The surface of ribonuclease T1 covered by this nanobody consisted of a helical face, a short strand and neighbouring loops, mixing hydrophobic and charged side chains. All structures and changes in binding described here were computed, not measured.

Target sequence: MRFFAMTALLGLSVSALPTVENSVVARSASPEAIAEAVAESARLYARGKDIKYASMPSSNAACPATARYGAHTYTDNQIKVAFLGGAGLTAEGKQLGTNAYPHKYNSNQVLPNGCGSETQEFPILFDNDLYTGGSVQEVPDRVLYEAKDKGKNLLIKYCGVIRHGDGRDFVNCP

Starting nanobody: QVQLVESGGGLVQAGGSLRLSCAASGSTFSTRTMGWYRQAPGKQRELVAAITNNGFTIYADSVKGRFTLSRDNAKNTVYLQMNSLKPEDTAVYYCNVLGPTDYWGQGTQVTVSS

Predicted structure:
Amino acid sequence: MRFFAMTALLGLSVSALPTVENSVVARSASPEAIAEAVAESARLYARGKDIKYASMPSSNAACPATARYGAHTYTDNQIKVAFLGGAGLTAEGKQLGTNAYPHKYNSNQVLPNGCGSETQEFPILFDNDLYTGGSVQEVPDRVLYEAKDKGKNLLIKYCGVIRHGDGRDFVNCP
Amino acid sequence: QVQLVESGGGLVQAGGSLRLSCAASGSTFSTRTMGWYRQAPGKQRELVAAITNNGFTIYADSVKGRFTLSRDNAKNTVYLQMNSLKPEDTAVYYCNVLGPTDYWGQGTQVTVSS
Repeated sequence: MRFFAMTALLGLSVSALPTVENSVVARSASPEAIAEAVAESARLYARGKDIKYASMPSSNAACPATARYGAHTYTDNQIKVAFLGGAGLTAEGKQLGTNAYPHKYNSNQVLPNGCGSETQEFPILFDNDLYTGGSVQEVPDRVLYEAKDKGKNLLIKYCGVIRHGDGRDFVNCP
Repeated sequence: QVQLVESGGGLVQAGGSLRLSCAASGSTFSTRTMGWYRQAPGKQRELVAAITNNGFTIYADSVKGRFTLSRDNAKNTVYLQMNSLKPEDTAVYYCNVLGPTDYWGQGTQVTVSS
């Protein structure tokens, strides 16, 4: 295996169990190794919903100028990257940065795709990079998607791009 | 934790082809969007292509039409078919989940000679 890091970086060689007995086959393992294999399996299962995409970004989004930020057009590809990155984190139950993105969109603003109360927001950056958890003080724009838990599946629907307006409101980026 | 192995890199003449593979283990591969990234000397790592769990793909503009990303969920593997390679495609190629990560493997070197 090319990256030894999983076992070597742990240094402890500690592993979790999927089951006490059956995990031993793969790892020839101490109780700690079995416990780690089980915890790993539980963690992966908790993150393991199948994502179904009800819709995807398919066009550019043009964010209008505000007092603080010039007009900016996100390409279809930039929007897809942010959307897929955010949706993946939602499916894992993970959040980034001090503002804990992605998180619930808390505005009653009507969204273009009929998205509702289960809408999540995730930062979209002016450049082609994916948001990684830094400060959002200079990041006015968000990609929105609805995430509905359908038991085994997580149904994800693209809702649009929005910008923080000059007041308390968001503006759509058509 | 990163549980991904990249392979398939090498030296190839411009216009040639390579197929990269990324094998995953111990993860919920079937539920994740997977990405290929590349880093040329002195440059930041960039996303090249990504594929959702149900096979939807996106590509950086610089590779669109030349690279094809696919996945086999039964084998926990993604493949990057790289055709019509150019010297500017020379980089170390990395596979990872789409999204932030603190861990990167060794990658696989792709060198395209003119």

Numbering runs sequentially along each chain, without an antibody scheme, and residues belong to the binder unless assigned to the target. Each step mutated the parent sequence, the best design up to that point.

## Step 1: positions 27 and 56

The predicted outcome of serine 27 to alanine with phenylalanine 56 to lysine was a large loss of engagement. Ser27 in CDR1 had no stable contact, whereas Phe56 in CDR2 lay against target Met56 and Lys80. The variant could not be placed reliably, perhaps because a positive charge replaced a ring beside a target lysine.

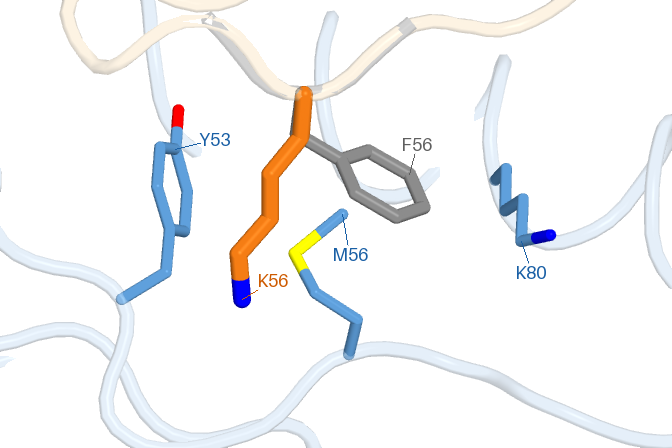
Phenylalanine 56 (gray) to lysine (orange), overlaid on the parent pose, with target Tyr53, Met56 and Lys80 (blue). These views use one predicted model apiece and draw its polar contacts as dashes; the discussion ignores those that don't recur across predictions.

## Step 2: positions 33 and 56

Carrying threonine 33 to methionine and phenylalanine 56 to tyrosine, the binder was predicted to bind worse than the parent sequence. Thr33 in CDR1 had only grazed target Tyr53 and Leu84. A longer side chain there, or a hydroxyl on ring 56, may have fitted poorly, although the new pose was uncertain.

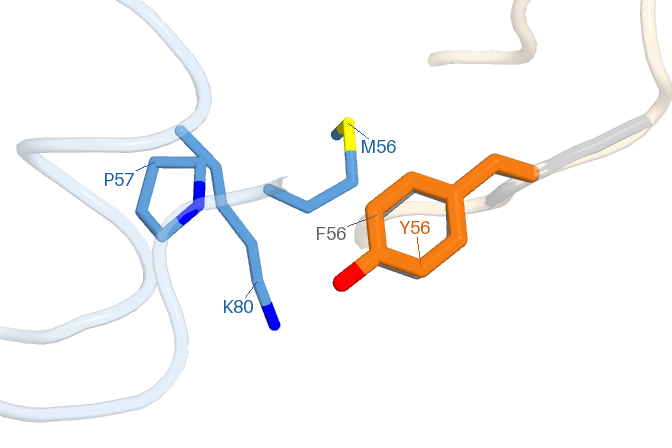
Phenylalanine 56 to tyrosine, on the parent pose, with target Met56, Pro57 and Lys80.

## Step 3: positions 52 and 59

Predicted affinity after threonine 52 to tyrosine and tyrosine 59 to asparagine was greatly reduced. In CDR2, Thr52 had rested on target Leu84, and the Tyr59 backbone had hydrogen-bonded to target Asn77. No dependable pose emerged; possibly position 52 lacked room for a ring.

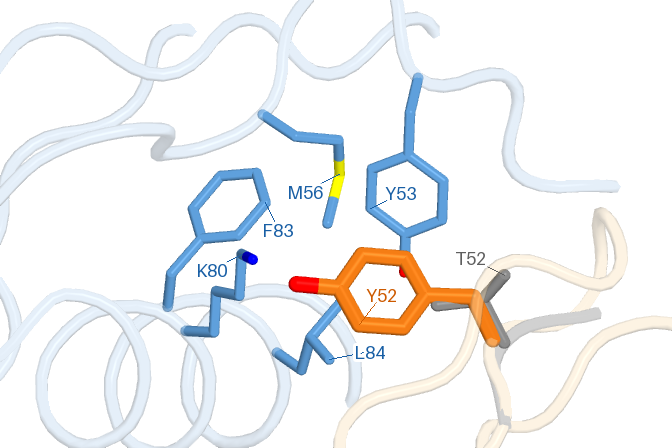
Threonine 52 to tyrosine, on the parent pose, with target Tyr53, Phe83 and Leu84.

## Step 4: positions 30 and 54

The computed result of serine 30 to asparagine with asparagine 54 to tyrosine was a loss. Neither original residue, in CDR1 and CDR2 respectively, touched the target consistently, and the variant's placement was unresolved, so contacts did not explain the decline.

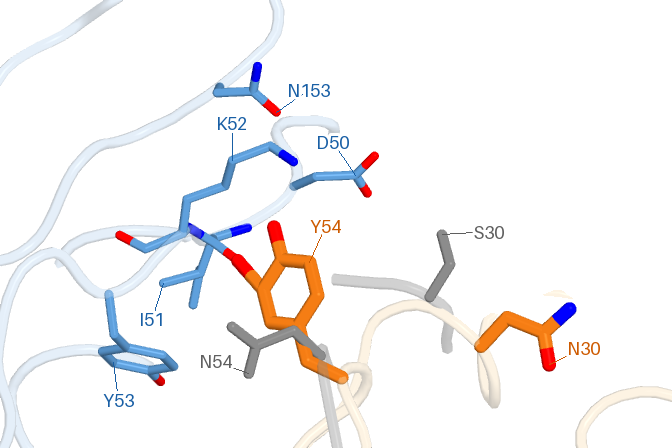
Asparagine 54 to tyrosine and serine 30 to asparagine, with target Asp50 through Tyr53.

## Step 5: positions 32 and 98

With arginine 32 to tryptophan and leucine 98 to tryptophan, the binder was expected to bind far worse. Arg32 in CDR1 had formed a salt bridge with target Glu92, while Leu98 in CDR3 met target Leu84. Lost charge pairing or added bulk could explain why no convincing complex resulted.

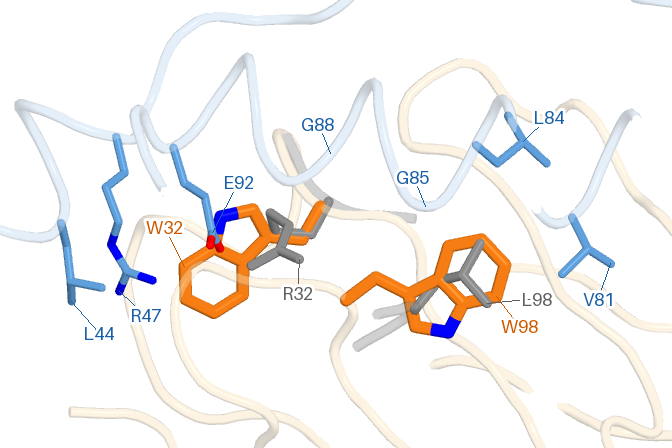
Arginine 32 and leucine 98 to tryptophan, on the parent pose, with target Leu84 and Glu92.

## Step 6: positions 53 and 54

Modelled affinity after asparagine 53 to arginine and asparagine 54 to leucine fell sharply. Asn53 in CDR2 had hydrogen-bonded to the backbone of target Ile51. Its short amide probably suited that strand better than a long arginine, though the variant's contacts were uncertain.

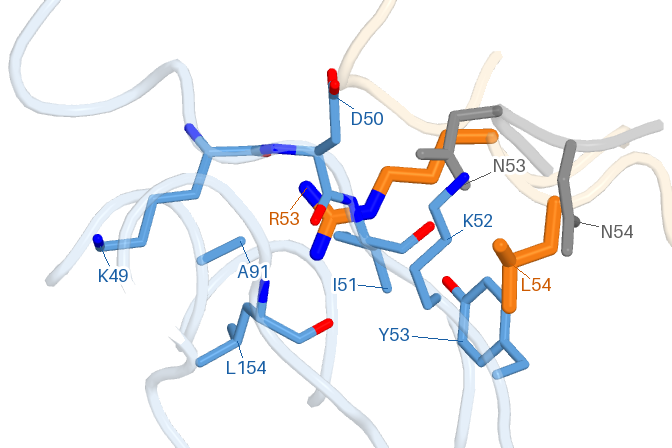
Asparagine 53 to arginine and asparagine 54 to leucine, on the parent pose, with target Lys49 through Tyr53.

## Step 7: positions 58 and 59

The predicted effect of isoleucine 58 to valine with tyrosine 59 to threonine was weaker engagement. Ile58 in CDR2 had leaned on target Lys80 and Val81. Valine, one carbon smaller, may have covered this helix less well, but no trustworthy pose confirmed it.

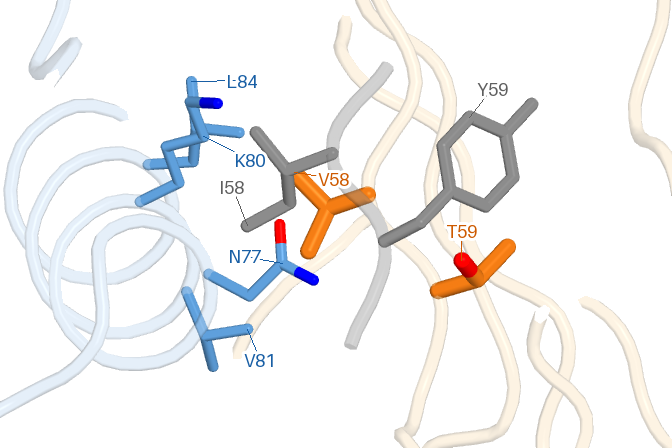
Isoleucine 58 to valine and tyrosine 59 to threonine, with target Asn77, Lys80, Val81 and Leu84.

## Step 8: positions 33 and 53

Bearing threonine 33 to valine and asparagine 53 to tryptophan, the binder was computed to bind worse. Its orientation was unclear. Valine roughly preserved threonine's size, so losing the amide that bonded to target Ile51 was a plausible cause.

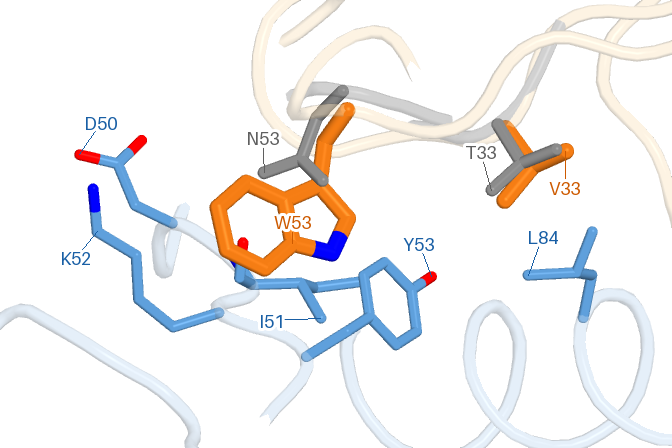
Asparagine 53 to tryptophan and threonine 33 to valine, on the parent pose, with target Ile51, Tyr53 and Leu84.

## Step 9: positions 32 and 54

Expected affinity after arginine 32 to tyrosine and asparagine 54 to isoleucine was reduced. The complex was poorly defined, but neutral tyrosine could not reproduce the salt bridge to target Glu92, which may have mattered.

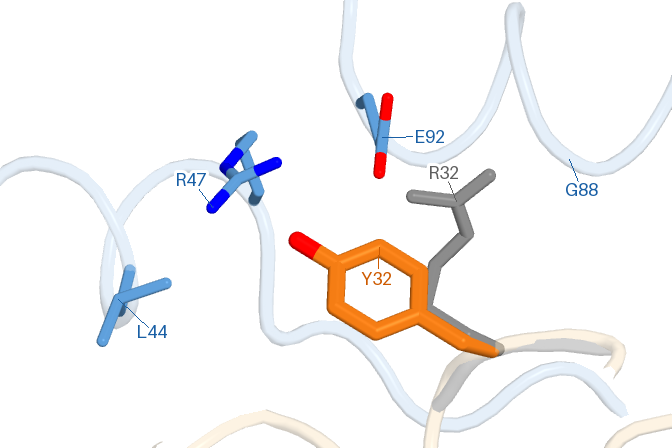
Arginine 32 to tyrosine, on the parent pose, with target Arg47 and Glu92.

## Step 10: positions 59 and 103

The modelled outcome of tyrosine 59 to arginine with tyrosine 103 to leucine was a loss. Tyr59 had reached target Asn77 through backbone atoms, which arginine shares, and Tyr103 in CDR3 had no lasting contact. With the variant's pose unsettled, the loss went unexplained. The starting design remained the parent sequence.

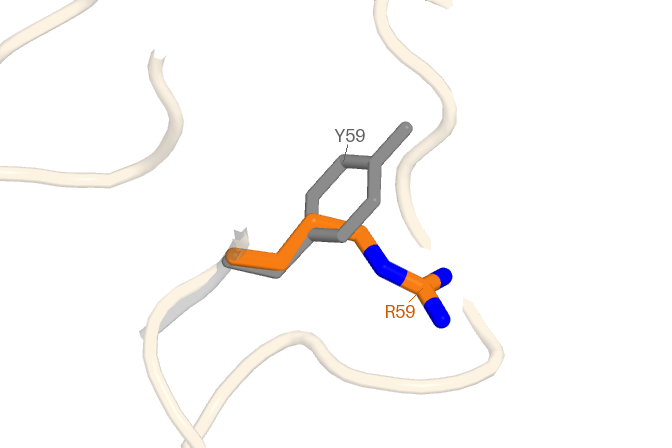
Tyrosine 59 to arginine, on the parent pose, with no target residue near enough to draw.

## Step 11: positions 31 and 54

Carrying threonine 31 to arginine and asparagine 54 to aspartate, the binder was predicted to bind far better. Thr31 in CDR1 had rested against target Asp50; arginine kept that contact and added a salt bridge. Asp54 brushed target Tyr53. The pose shifted, and framework Leu47 and CDR2 Ile58 both lost contact with target Val81. The new charge pair may have helped, but neither mutation was tested alone. Both entered the parent sequence.

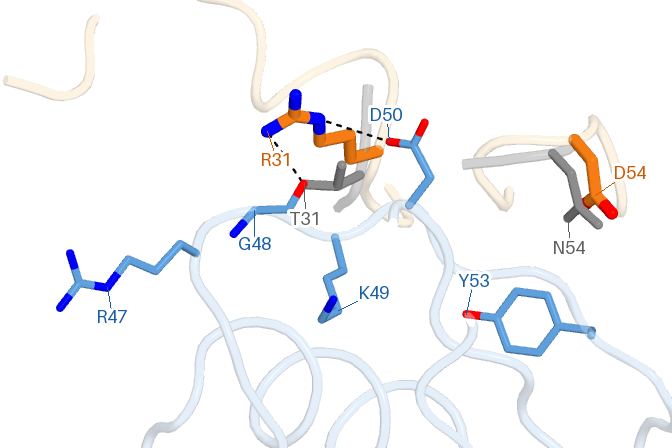
Threonine 31 to arginine and asparagine 54 to aspartate, with target Asp50 and Tyr53.

## Step 12: positions 52 and 53

Computed affinity after threonine 52 to isoleucine and asparagine 53 to arginine dropped steeply. In the parent sequence, Thr52 sat against target Tyr53 and Leu84, and Asn53 still bonded to target Ile51. Larger side chains may have crowded the strand, leaving no reliable fit.

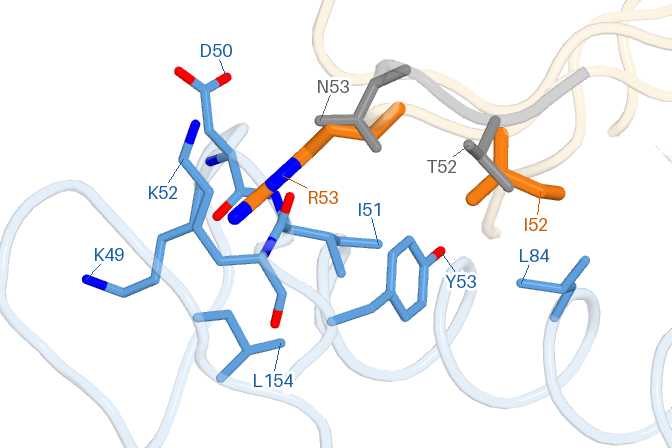
Threonine 52 to isoleucine and asparagine 53 to arginine, on the parent pose, with target Ile51, Tyr53 and Leu84.

## Step 13: positions 56 and 101

The predicted outcome of phenylalanine 56 to tryptophan with threonine 101 to serine was an improvement. Trp56 kept the contact with target Met56, gave up target Lys80 and hydrogen-bonded to the backbone of target Tyr53, as an indole NH can and a phenyl ring cannot. The binder shifted: Asp54 also bonded to that backbone, Ile58 reached target Leu84, and Arg31 lost its salt bridge. Position 101 in CDR3 had no persistent contact before or after, making tryptophan the likelier, though unproven, contributor. Both mutations were carried forward.

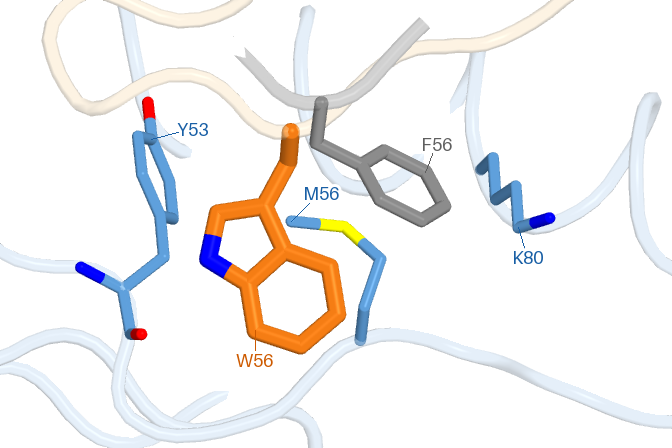
Phenylalanine 56 to tryptophan, with target Tyr53, Met56 and Lys80.

## Step 14: positions 33 and 54

With threonine 33 to leucine and aspartate 54 to methionine, the binder was expected to bind far worse than the parent sequence. Its placement was doubtful. Methionine probably forfeited the hydrogen bond to target Tyr53, while leucine may have crowded target Leu84.

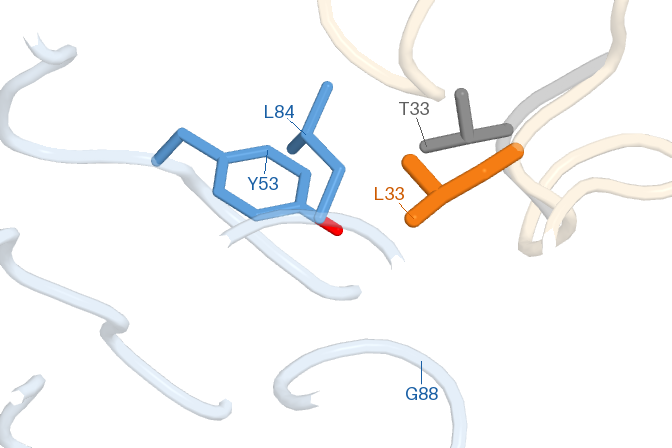
Threonine 33 to leucine, on the parent pose, with target Tyr53, Leu84 and Gly88.

## Step 15: positions 52 and 54

Predicted affinity after threonine 52 to valine and aspartate 54 to asparagine was much reduced. Val52 retained threonine's contacts with target Tyr53 and Leu84, but Asn54 lost the bond to the target backbone, and Ile58 left target Leu84. Both mutations nearly preserved shape, suggesting that the carboxylate, the hydroxyl or both mattered.

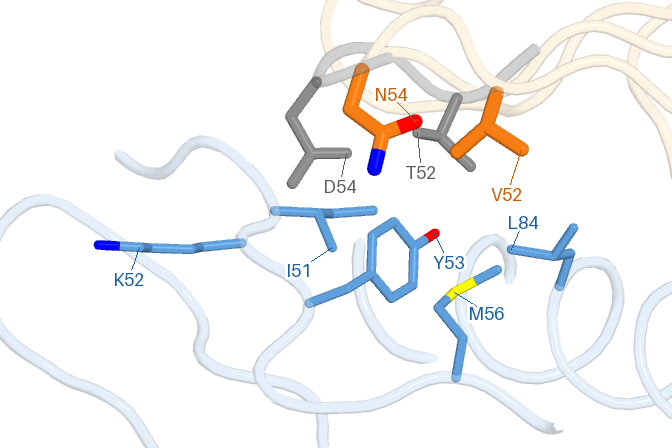
Threonine 52 to valine and aspartate 54 to asparagine, with target Tyr53 and Leu84.

## Step 16: positions 32 and 33

The computed result of arginine 32 to tyrosine with threonine 33 to phenylalanine was a large loss. No clear binding mode remained, plausibly because the salt bridge to target Glu92 was removed and a bulky ring introduced near target Tyr53 and Leu84.

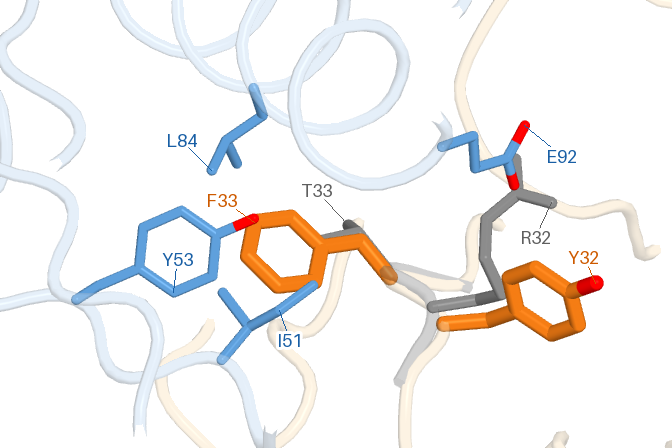
Arginine 32 to tyrosine and threonine 33 to phenylalanine, on the parent pose, with target Tyr53, Leu84 and Glu92.

## What the predictions favored

The best design came from step 13 and carried Arg31, Asp54, Trp56 and Ser101. It was predicted to bind far better than the start, with moderate confidence in its interface.

Final sequence: QVQLVESGGGLVQAGGSLRLSCAASGSTFSRRTMGWYRQAPGKQRELVAAITNDGWTIYADSVKGRFTLSRDNAKNTVYLQMNSLKPEDTAVYYCNVLGPSDYWGQGTQVTVSS

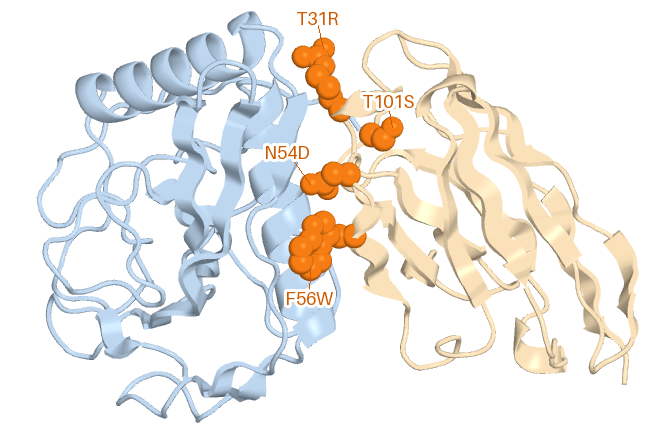
The final complex, with the target pale blue, the binder pale orange and the mutated side chains as orange spheres.

The predictions favored a CDR2 that hydrogen-bonded to the target strand's backbone at Ile51 and Tyr53, using short polar Asn53 and Asp54 and aromatic Trp56. They also favored positive Arg32 opposite target Glu92. Compact Thr52 and aliphatic Ile58 and Leu98 surrounded target Leu84, while Pro100 met target Leu96 and the Tyr59 backbone held target Asn77.

Because mutations came in pairs, single-position preferences remained inferences. The predictions disfavored variants with neutral rings at 32, hydrophobic replacements for threonine at 33 or 52, large side chains at 53, hydrophobic ones at 54, and lysine or tyrosine at 56.